An antibody approaching this face of the HPr domain-containing protein from Candidatus Faecivivens has a mixed surface to satisfy: exposed hydrophobic side chains on strands and helices lie among amides, carboxylates and backbone groups that need partners if buried. All structures and binding outcomes described here come from computation, and none is an experimental measurement.

Target sequence: MKKVQILLQDMKRAQQLADFLTPIPGDFFLVSGSSVANAKSLIGILALKMGEPVELRIVGCSKEDEEKVLDKLRDGFLL

Starting Fv: VH: EVQLVESGGGLVQPGGSLRLSCAASGFLFSLYTMHWVRQAPGKGLEWVAGINVYYDYTYYADSVKGRFTISADTSKNTAYLQMNSLRAEDTAVYYCAREHPNFPFVLDYWGQGTLVTVSS VL: DIQMTQSPSSLSASVGDRVTITCRASQDIDGLLAWYQQKPGKAPKLLISWANRLDSGVPSRFSGSGSGTDFTLTISSLQPEDFATYYCQQHYRGLWTFGQGTKVEIK

Structure prediction before any mutation:
Amino acid sequence: MKKVQILLQDMKRAQQLADFLTPIPGDFFLVSGSSVANAKSLIGILALKMGEPVELRIVGCSKEDEEKVLDKLRDGFLL
Amino acid sequence: EVQLVESGGGLVQPGGSLRLSCAASGFLFSLYTMHWVRQAPGKGLEWVAGINVYYDYTYYADSVKGRFTISADTSKNTAYLQMNSLRAEDTAVYYCAREHPNFPFVLDYWGQGTLVTVSS
Amino acid sequence: DIQMTQSPSSLSASVGDRVTITCRASQDIDGLLAWYQQKPGKAPKLLISWANRLDSGVPSRFSGSGSGTDFTLTISSLQPEDFATYYCQQHYRGLWTFGQGTKVEIK
């Protein structure tokens, strides 16, 4: 399980991440305290507070796909 | 209240086709992922297919890939399973289920199922 | 693919008994395991997600535990309405695999 702290400034950024993650095999969780959301689910993401740090947990992803995700996160998602 | 109602099951000959429907109500259908899970008589559960409705991304079990097509119509709040080239081993009750918004690949609501029988 | 093996295949127990059902994955699944209850002639019902998170409305006599490859569903005091078949389900790597089921019969 790979864990990365990210910032979703607004719903547009959250949707951009969901757009990117959805075709990638694997489980992607957004964790904030006791709250958990599926990063591929817009309805789950709507319950998160934007502009606050959240932890992306990457599970069951190939090494190649994990690197693609980490590269994408450098485009304005990292804290 | 969340409700899922399957329809379209029936008796069909091998090589035939059927289209199953799953009418959804009580939630924002267009923002969810929907699934079909089947259960052969006296057997366990087998995942068949899923669709992320908003993104229109589809997923299939290897056993049905190339023969089955999952789709959704957001104007009717309905998911579909088009089943082609049916085989005897496809005989099962087919359940429609909704993916939990917080736990991917976990099914929080299920319909009552529709029976598909494939026999000569 | 990840194989899920439940044990036992069936059991008989009395009302009030503590019942334990186990589920073993063929590899580590990072706790990504759900439990479902299915009564005869009915659709499955979600009990537990992510190994130990009880779904809303599920009685507190149900609990889940485990990590790595070994997971357990426990019913602390079996009730007559708990006669059912229980399935574990892993969701690691985006393709779902169910265990073969455990049938719980009331003596």

HC and LC mark the antibody's heavy and light chains, each numbered sequentially, and residues without a prefix belong to the target. Initially, CDR-H1 meets Ile43, CDR-H2 reaches Lys40 and the helix bearing Gln15 and Asp19, and CDR-H3 and the light chain cover the strands around Phe29 and Val36. Each round mutates the parent sequence, the best so far, and is compared with it.

In round 1, modelling HC Phe105Tyr suggests essentially unchanged binding. The CDR-H3 phenylalanine rests against Asp27, which the tyrosine only grazes. New hydrogen bonds to Ser41 and Asp27 elsewhere may offset weaker CDR-H2 contact with Asp19 and Pro23. The parent sequence stays.

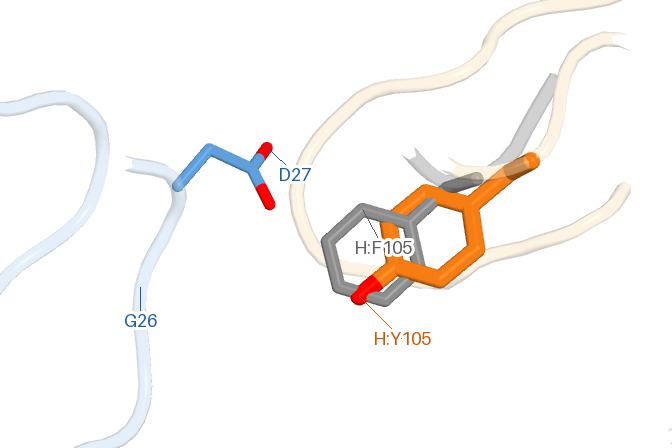
HC Phe105Tyr beside Gly26 and Asp27, with the old side chain gray, the new one orange and target residues blue. Only one of the repeated predictions is pictured each time, with dashes for its possible hydrogen bonds; a bond that most other predictions lack is treated as absent in the text.

Round 2 evaluates HC Pro101Leu, and the prediction is unfavorable. Leucine reaches Ile43 and Gly44, which the CDR-H3 proline only skims, but HC Tyr32 loses Ile43 and HC Tyr55 loosens from Asp19. The larger side chain may displace a neighbor while giving up proline's restraint on the loop.

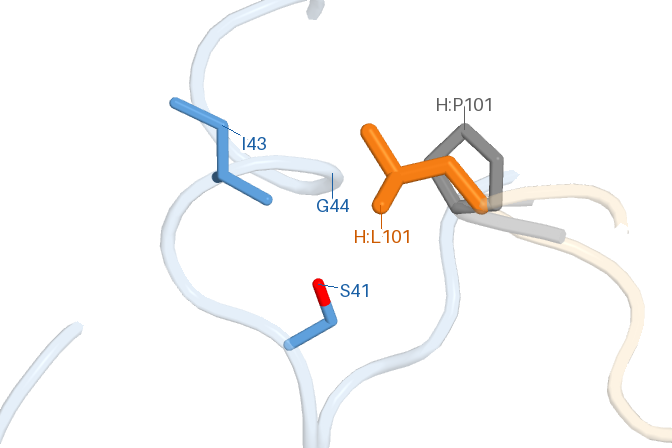
HC Pro101Leu near Ser41, Ile43 and Gly44.

In round 3, HC Tyr55His + LC Asp30Asn + LC Arg93Lys leaves a weaker predicted binder. Histidine keeps the contact with Thr22 but drops Ala18 and both hydrogen bonds to Asp19. LC residue 30 shifts from Met1 to Val59, and the lysine finds no lasting partner. No single mutation can be blamed.

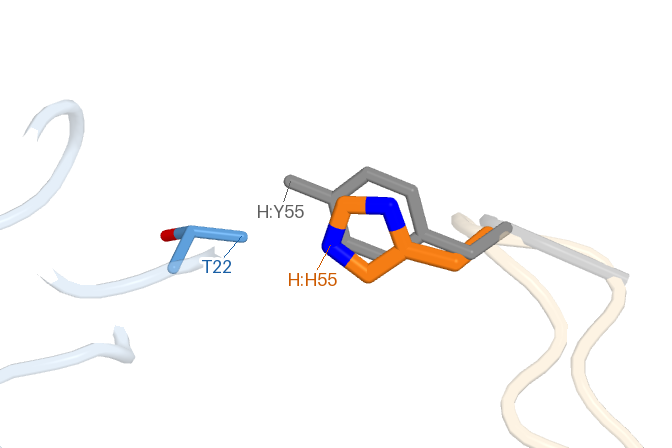
HC Tyr55His near Thr22, with the old binder laid onto the new pose.

After HC Pro104Leu in round 4, the modelled interface is much less stable. The CDR-H3 proline fits against Phe29 and Asn38, whereas the variant cannot be placed reliably on the target. Leucine is probably too bulky for this close approach to the strands.

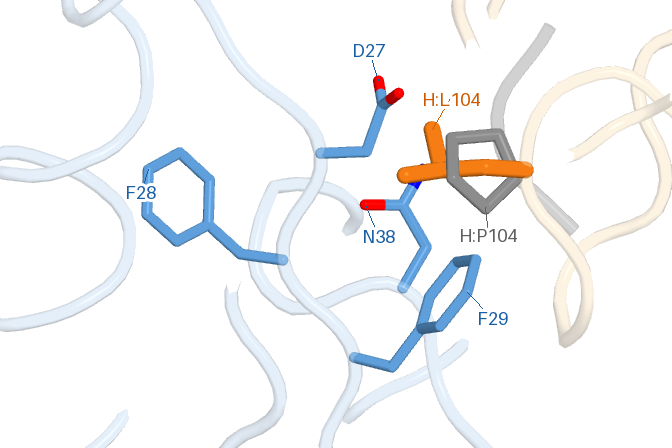
HC Pro104Leu with Asp27, Phe28, Phe29 and Asn38.

For HC Asn52Glu, in round 5, the computed consequence is a loss in binding. The CDR-H2 asparagine hydrogen bonds to the Lys40 backbone, while glutamate holds no consistent contact. A short, neutral amide seems to suit this partner better than a longer carboxylate, despite the lysine's positive charge.

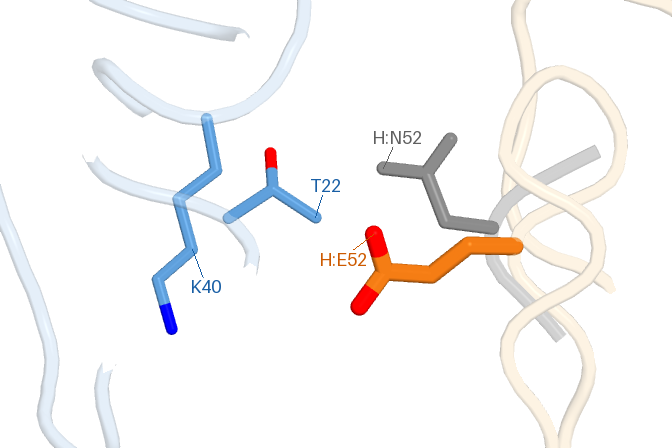
HC Asn52Glu near Thr22 and Lys40.

Modelling HC Tyr55Leu in round 6 suggests poorer binding. Leucine cannot reproduce the hydrogen bonds to Asp19, loses Ala18 and scarcely reaches Thr22. Neighboring HC Tyr54 and HC Tyr57 also shed packing contacts, so this branched, nonpolar replacement may unsettle CDR-H2 more widely.

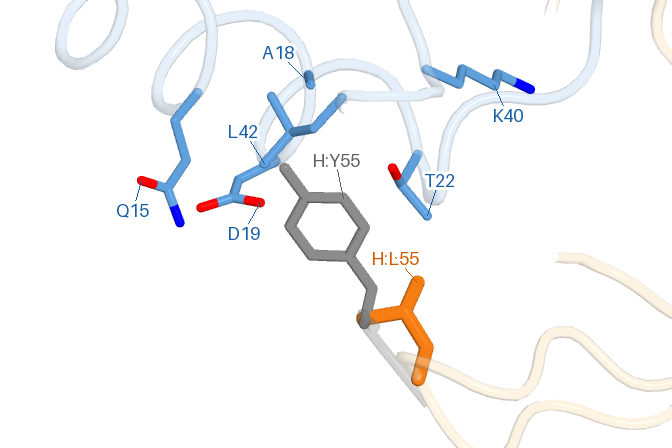
HC Tyr55Leu facing Gln15, Ala18, Asp19 and Thr22.

Round 7 tests HC Pro101Ile + HC Phe105Met + LC Asp30Ser, and the predicted effect is unfavorable. The mutations alter the proline near Ile43, the ring against Asp27 and the contact with Met1. No dependable bound arrangement emerges, so contacts cannot explain the result.

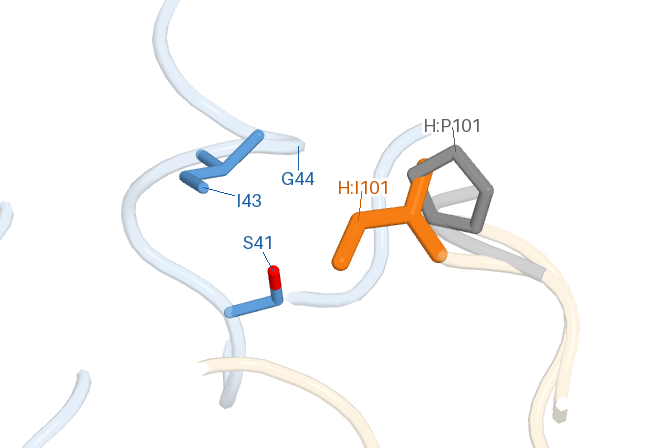
HC Pro101Ile near Ser41, Ile43 and Gly44.

In round 8, HC Leu31Ile + HC Tyr54Met + HC Asn102Asp yields a far weaker predicted binder, with uncertain placement. The original residues touch Ile43, Gln15 and Leu42, and Val36, respectively. Methionine lacks the hydroxyl available to Gln15, and aspartate brings charge beside a valine; either could be costly.

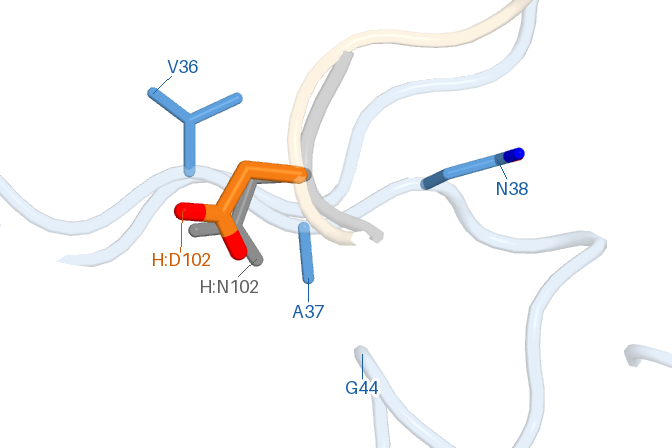
HC Asn102Asp near Val36, Ala37 and Asn38, with the variant laid onto the earlier design's pose.

After HC Leu31Glu + HC Asn102Ile + LC Tyr92Ile in round 9, the computed interface is far less stable and has no trustworthy geometry. The replaced residues contact Ile43, Val36 and Val59. A carboxylate against Ile43 is a plausible liability, although it is not tested alone.

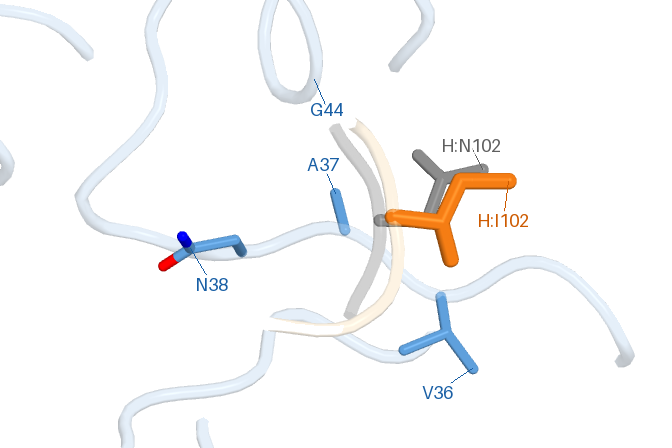
HC Asn102Ile near Val36, Ala37 and Asn38, with the variant laid onto the earlier design's pose.

For HC Leu28Asp + HC Leu31Ile + LC Gly94Ser, in round 10, the predicted consequence is a large loss, without a settled binding mode. Both CDR-H1 leucines lie by Ile43, HC Leu31 more closely, while LC Gly94 has no regular target contact. Added charge or altered branching beside this hydrophobic helix may be responsible.

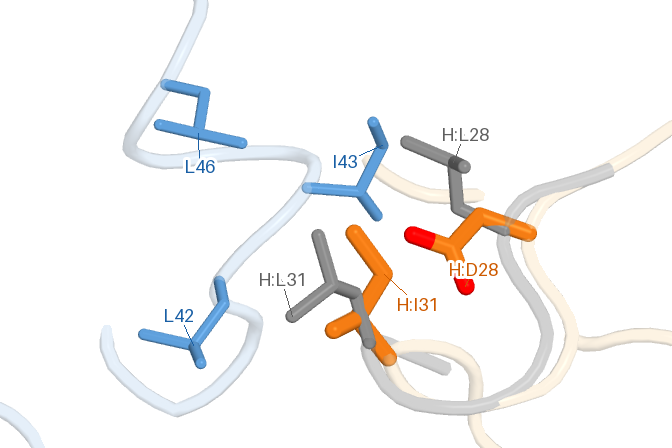
HC Leu31Ile and HC Leu28Asp near Leu42, Ile43 and Leu46.

Modelling HC Tyr54Met + HC Pro101Tyr + HC Asn102Leu in round 11 suggests much poorer binding, and the complex is ill defined. The variant removes the tyrosine that bonds to Gln15, puts a large ring near Ile43 and replaces the amide beside Val36. The starting design remains the parent sequence.

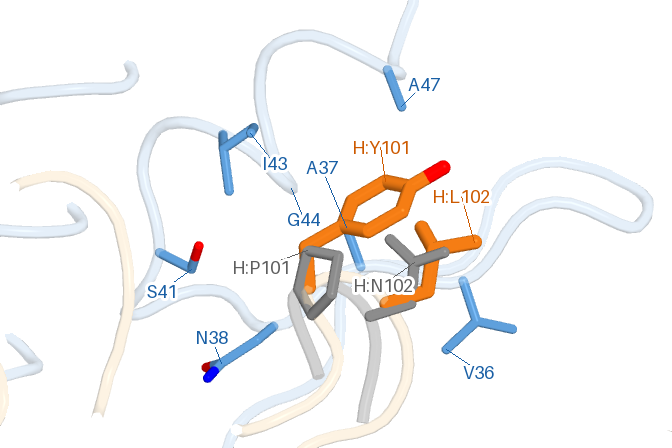
HC Asn102Leu and HC Pro101Tyr near Val36, Asn38, Ser41, Ile43 and Ala47.

Round 12 evaluates HC Asn102Leu alone, and the prediction is favorable. Leucine only brushes Val36 and Ala47, and HC Phe103 loses Val36. However, HC Pro101 now engages Ile43, HC Pro104 engages Val36 and HC Phe105 engages Phe29, suggesting a better seated CDR-H3. The loss in round 11 therefore probably involves its other mutations. This variant becomes the parent sequence.

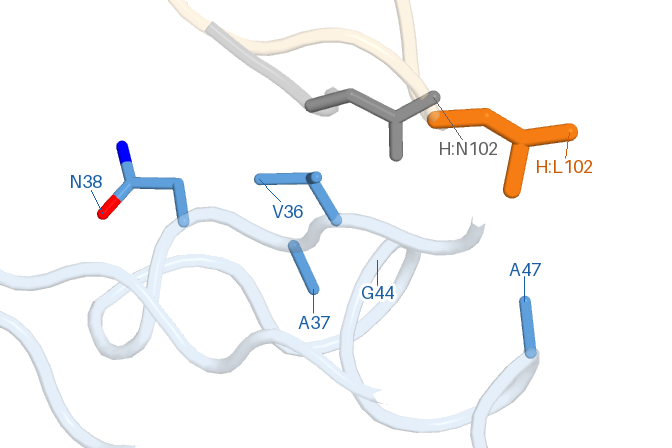
HC Asn102Leu with Val36, Ala37, Asn38, Gly44 and Ala47.

In round 13, HC Tyr55Ser + HC Pro104Ala + LC Asp30Tyr gives a much stronger predicted binder. Alanine retains Phe29, Ala37 and Asn38 and adds a main-chain hydrogen bond with Val36. It is small and, unlike proline, has a backbone NH, which may help the loop pair with the strand. Serine gives up the Asp19 bonds, evidently dispensable in this combination, and LC Tyr30 still meets Met1.

Elsewhere, HC Leu31 gains a backbone bond with Ile43, HC Glu99 bonds to Asn38 and HC Leu102 reaches Ser35, while LC Arg93 releases Asp27 and Gly60. The gain cannot be apportioned among the three mutations, and all are carried forward.

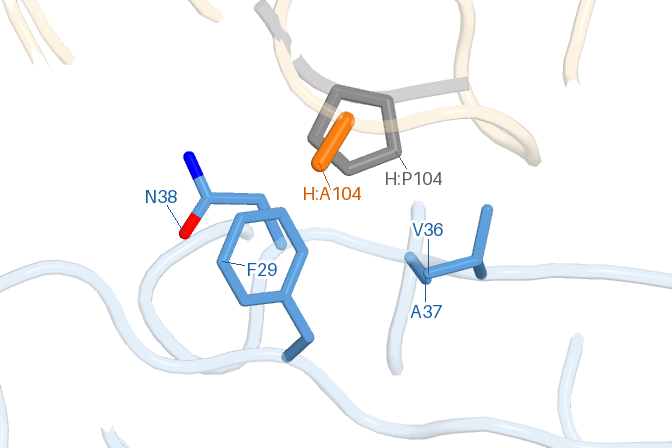
HC Pro104Ala with Phe29, Val36, Ala37 and Asn38.

After HC Asn52Lys in round 14, the predicted interface is much less stable, with no reliable placement. The amide that bonds to the Lys40 backbone gives way to a long cation near another lysine. Since glutamate also fares worse here, length and hydrogen-bond geometry likely matter beyond the sign of the charge.

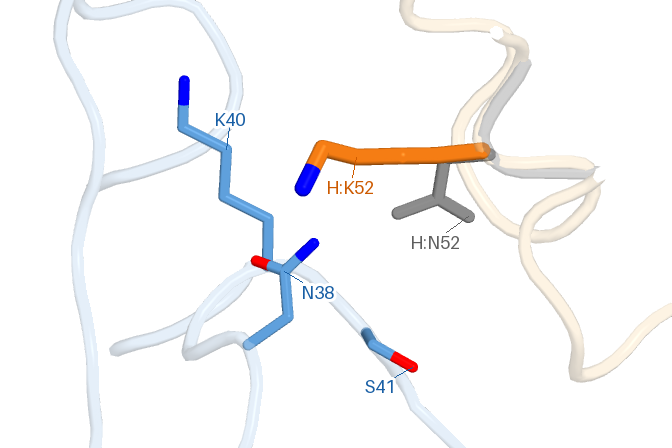
HC Asn52Lys near Asn38, Lys40 and Ser41, with the variant laid onto the earlier design's pose.

For HC Phe105Ser, in round 15, the computed consequence is a large loss, and the bound arrangement is uncertain. The parent's ring lies against Phe29 and Asn38, a surface serine is too small to cover. With tyrosine tolerated earlier, this points to a preference for an aromatic side chain.

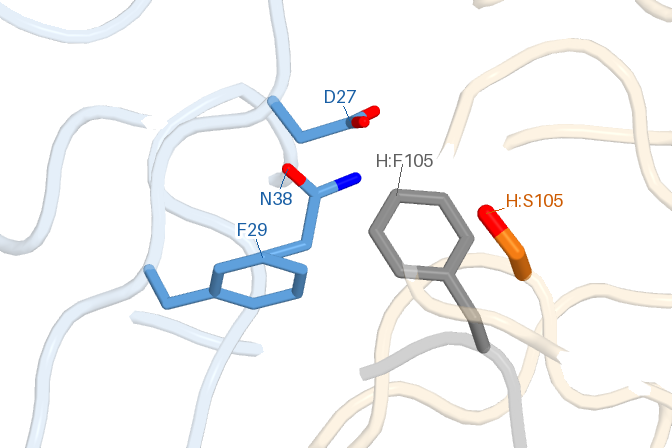
HC Phe105Ser with Asp27, Phe29 and Asn38.

Modelling HC Tyr57Ser in round 16 suggests better binding. The CDR-H2 tyrosine leans against Thr22, whereas serine hardly reaches it, and no new contact accounts for the gain. Less bulk at this edge may ease the fit. The variant becomes the parent sequence.

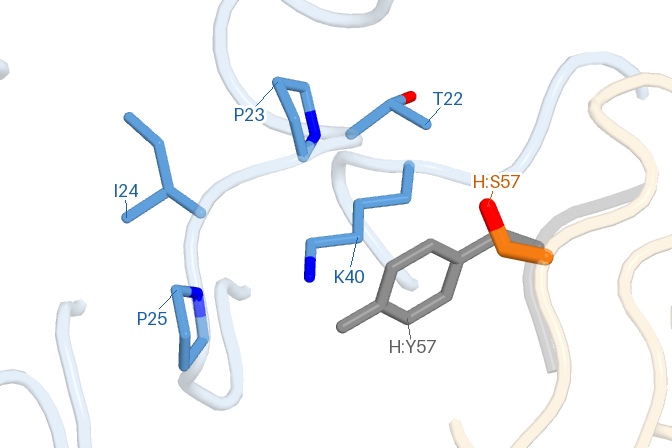
HC Tyr57Ser near Thr22, Pro23 and Lys40.

Round 17 evaluates HC Tyr54Asp, and the prediction is strongly unfavorable, leaving no credible complex. Tyrosine both hydrogen bonds to Gln15 and covers Leu42. Aspartate is probably too short for these roles and may be repelled by Asp19, so the mutation is not kept.

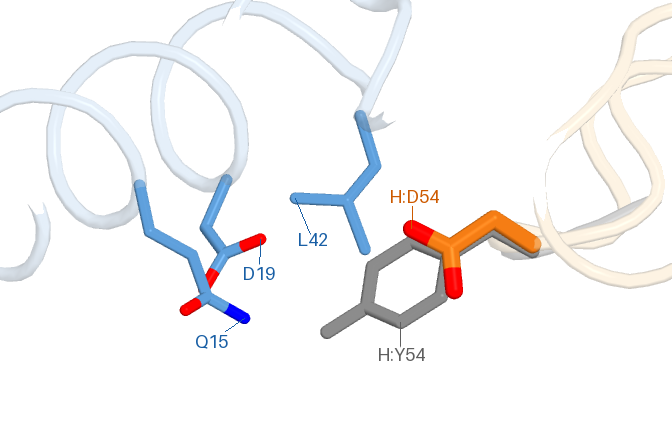
HC Tyr54Asp near Gln15, Asp19 and Leu42, with the variant laid onto the earlier design's pose.

The best design overall is that of round 16, carrying HC Tyr55Ser + HC Tyr57Ser + HC Asn102Leu + HC Pro104Ala + LC Asp30Tyr. It is predicted to bind far better than the start, through a confidently modelled interface.

Final Fv: VH: EVQLVESGGGLVQPGGSLRLSCAASGFLFSLYTMHWVRQAPGKGLEWVAGINVYSDSTYYADSVKGRFTISADTSKNTAYLQMNSLRAEDTAVYYCAREHPLFAFVLDYWGQGTLVTVSS VL: DIQMTQSPSSLSASVGDRVTITCRASQDIYGLLAWYQQKPGKAPKLLISWANRLDSGVPSRFSGSGSGTDFTLTISSLQPEDFATYYCQQHYRGLWTFGQGTKVEIK

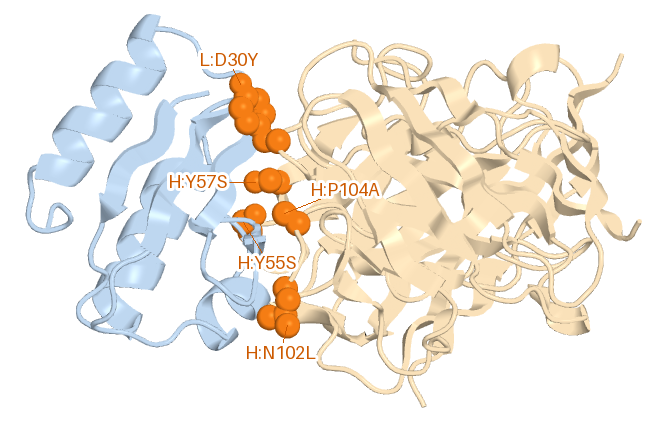
The final complex, with the target pale blue, the binder pale orange and side chains that differ from the start as orange spheres.

For this target, the predictions favor a CDR-H3 that lies close along the Val36 to Asn38 strand. HC Leu102 and HC Ala104 make backbone bonds with Val36, HC Glu99 bonds to Asn38, and an aromatic at HC 105 covers Phe29. Hydrophobic HC Leu31, HC Tyr32 and HC Pro101 surround Ile43. In CDR-H2, the favored arrangement is a short amide at HC 52 for the Lys40 backbone, tyrosine at HC 54 for Gln15 and Leu42, and serine at HC 57. Serine at HC 55 and tyrosine at LC 30 are supported only together with HC Ala104. LC Leu32, LC Trp50 and LC Tyr92 add nonpolar cover across the strands, though none is tested singly.

The predictions disfavor long charged residues at HC 52, aspartate at HC 54, leucine at HC 55, added bulk at HC 101 or HC 104, and loss of the ring at HC 105. Close backbone complementarity appears to serve this site better than simply enlarging side chains.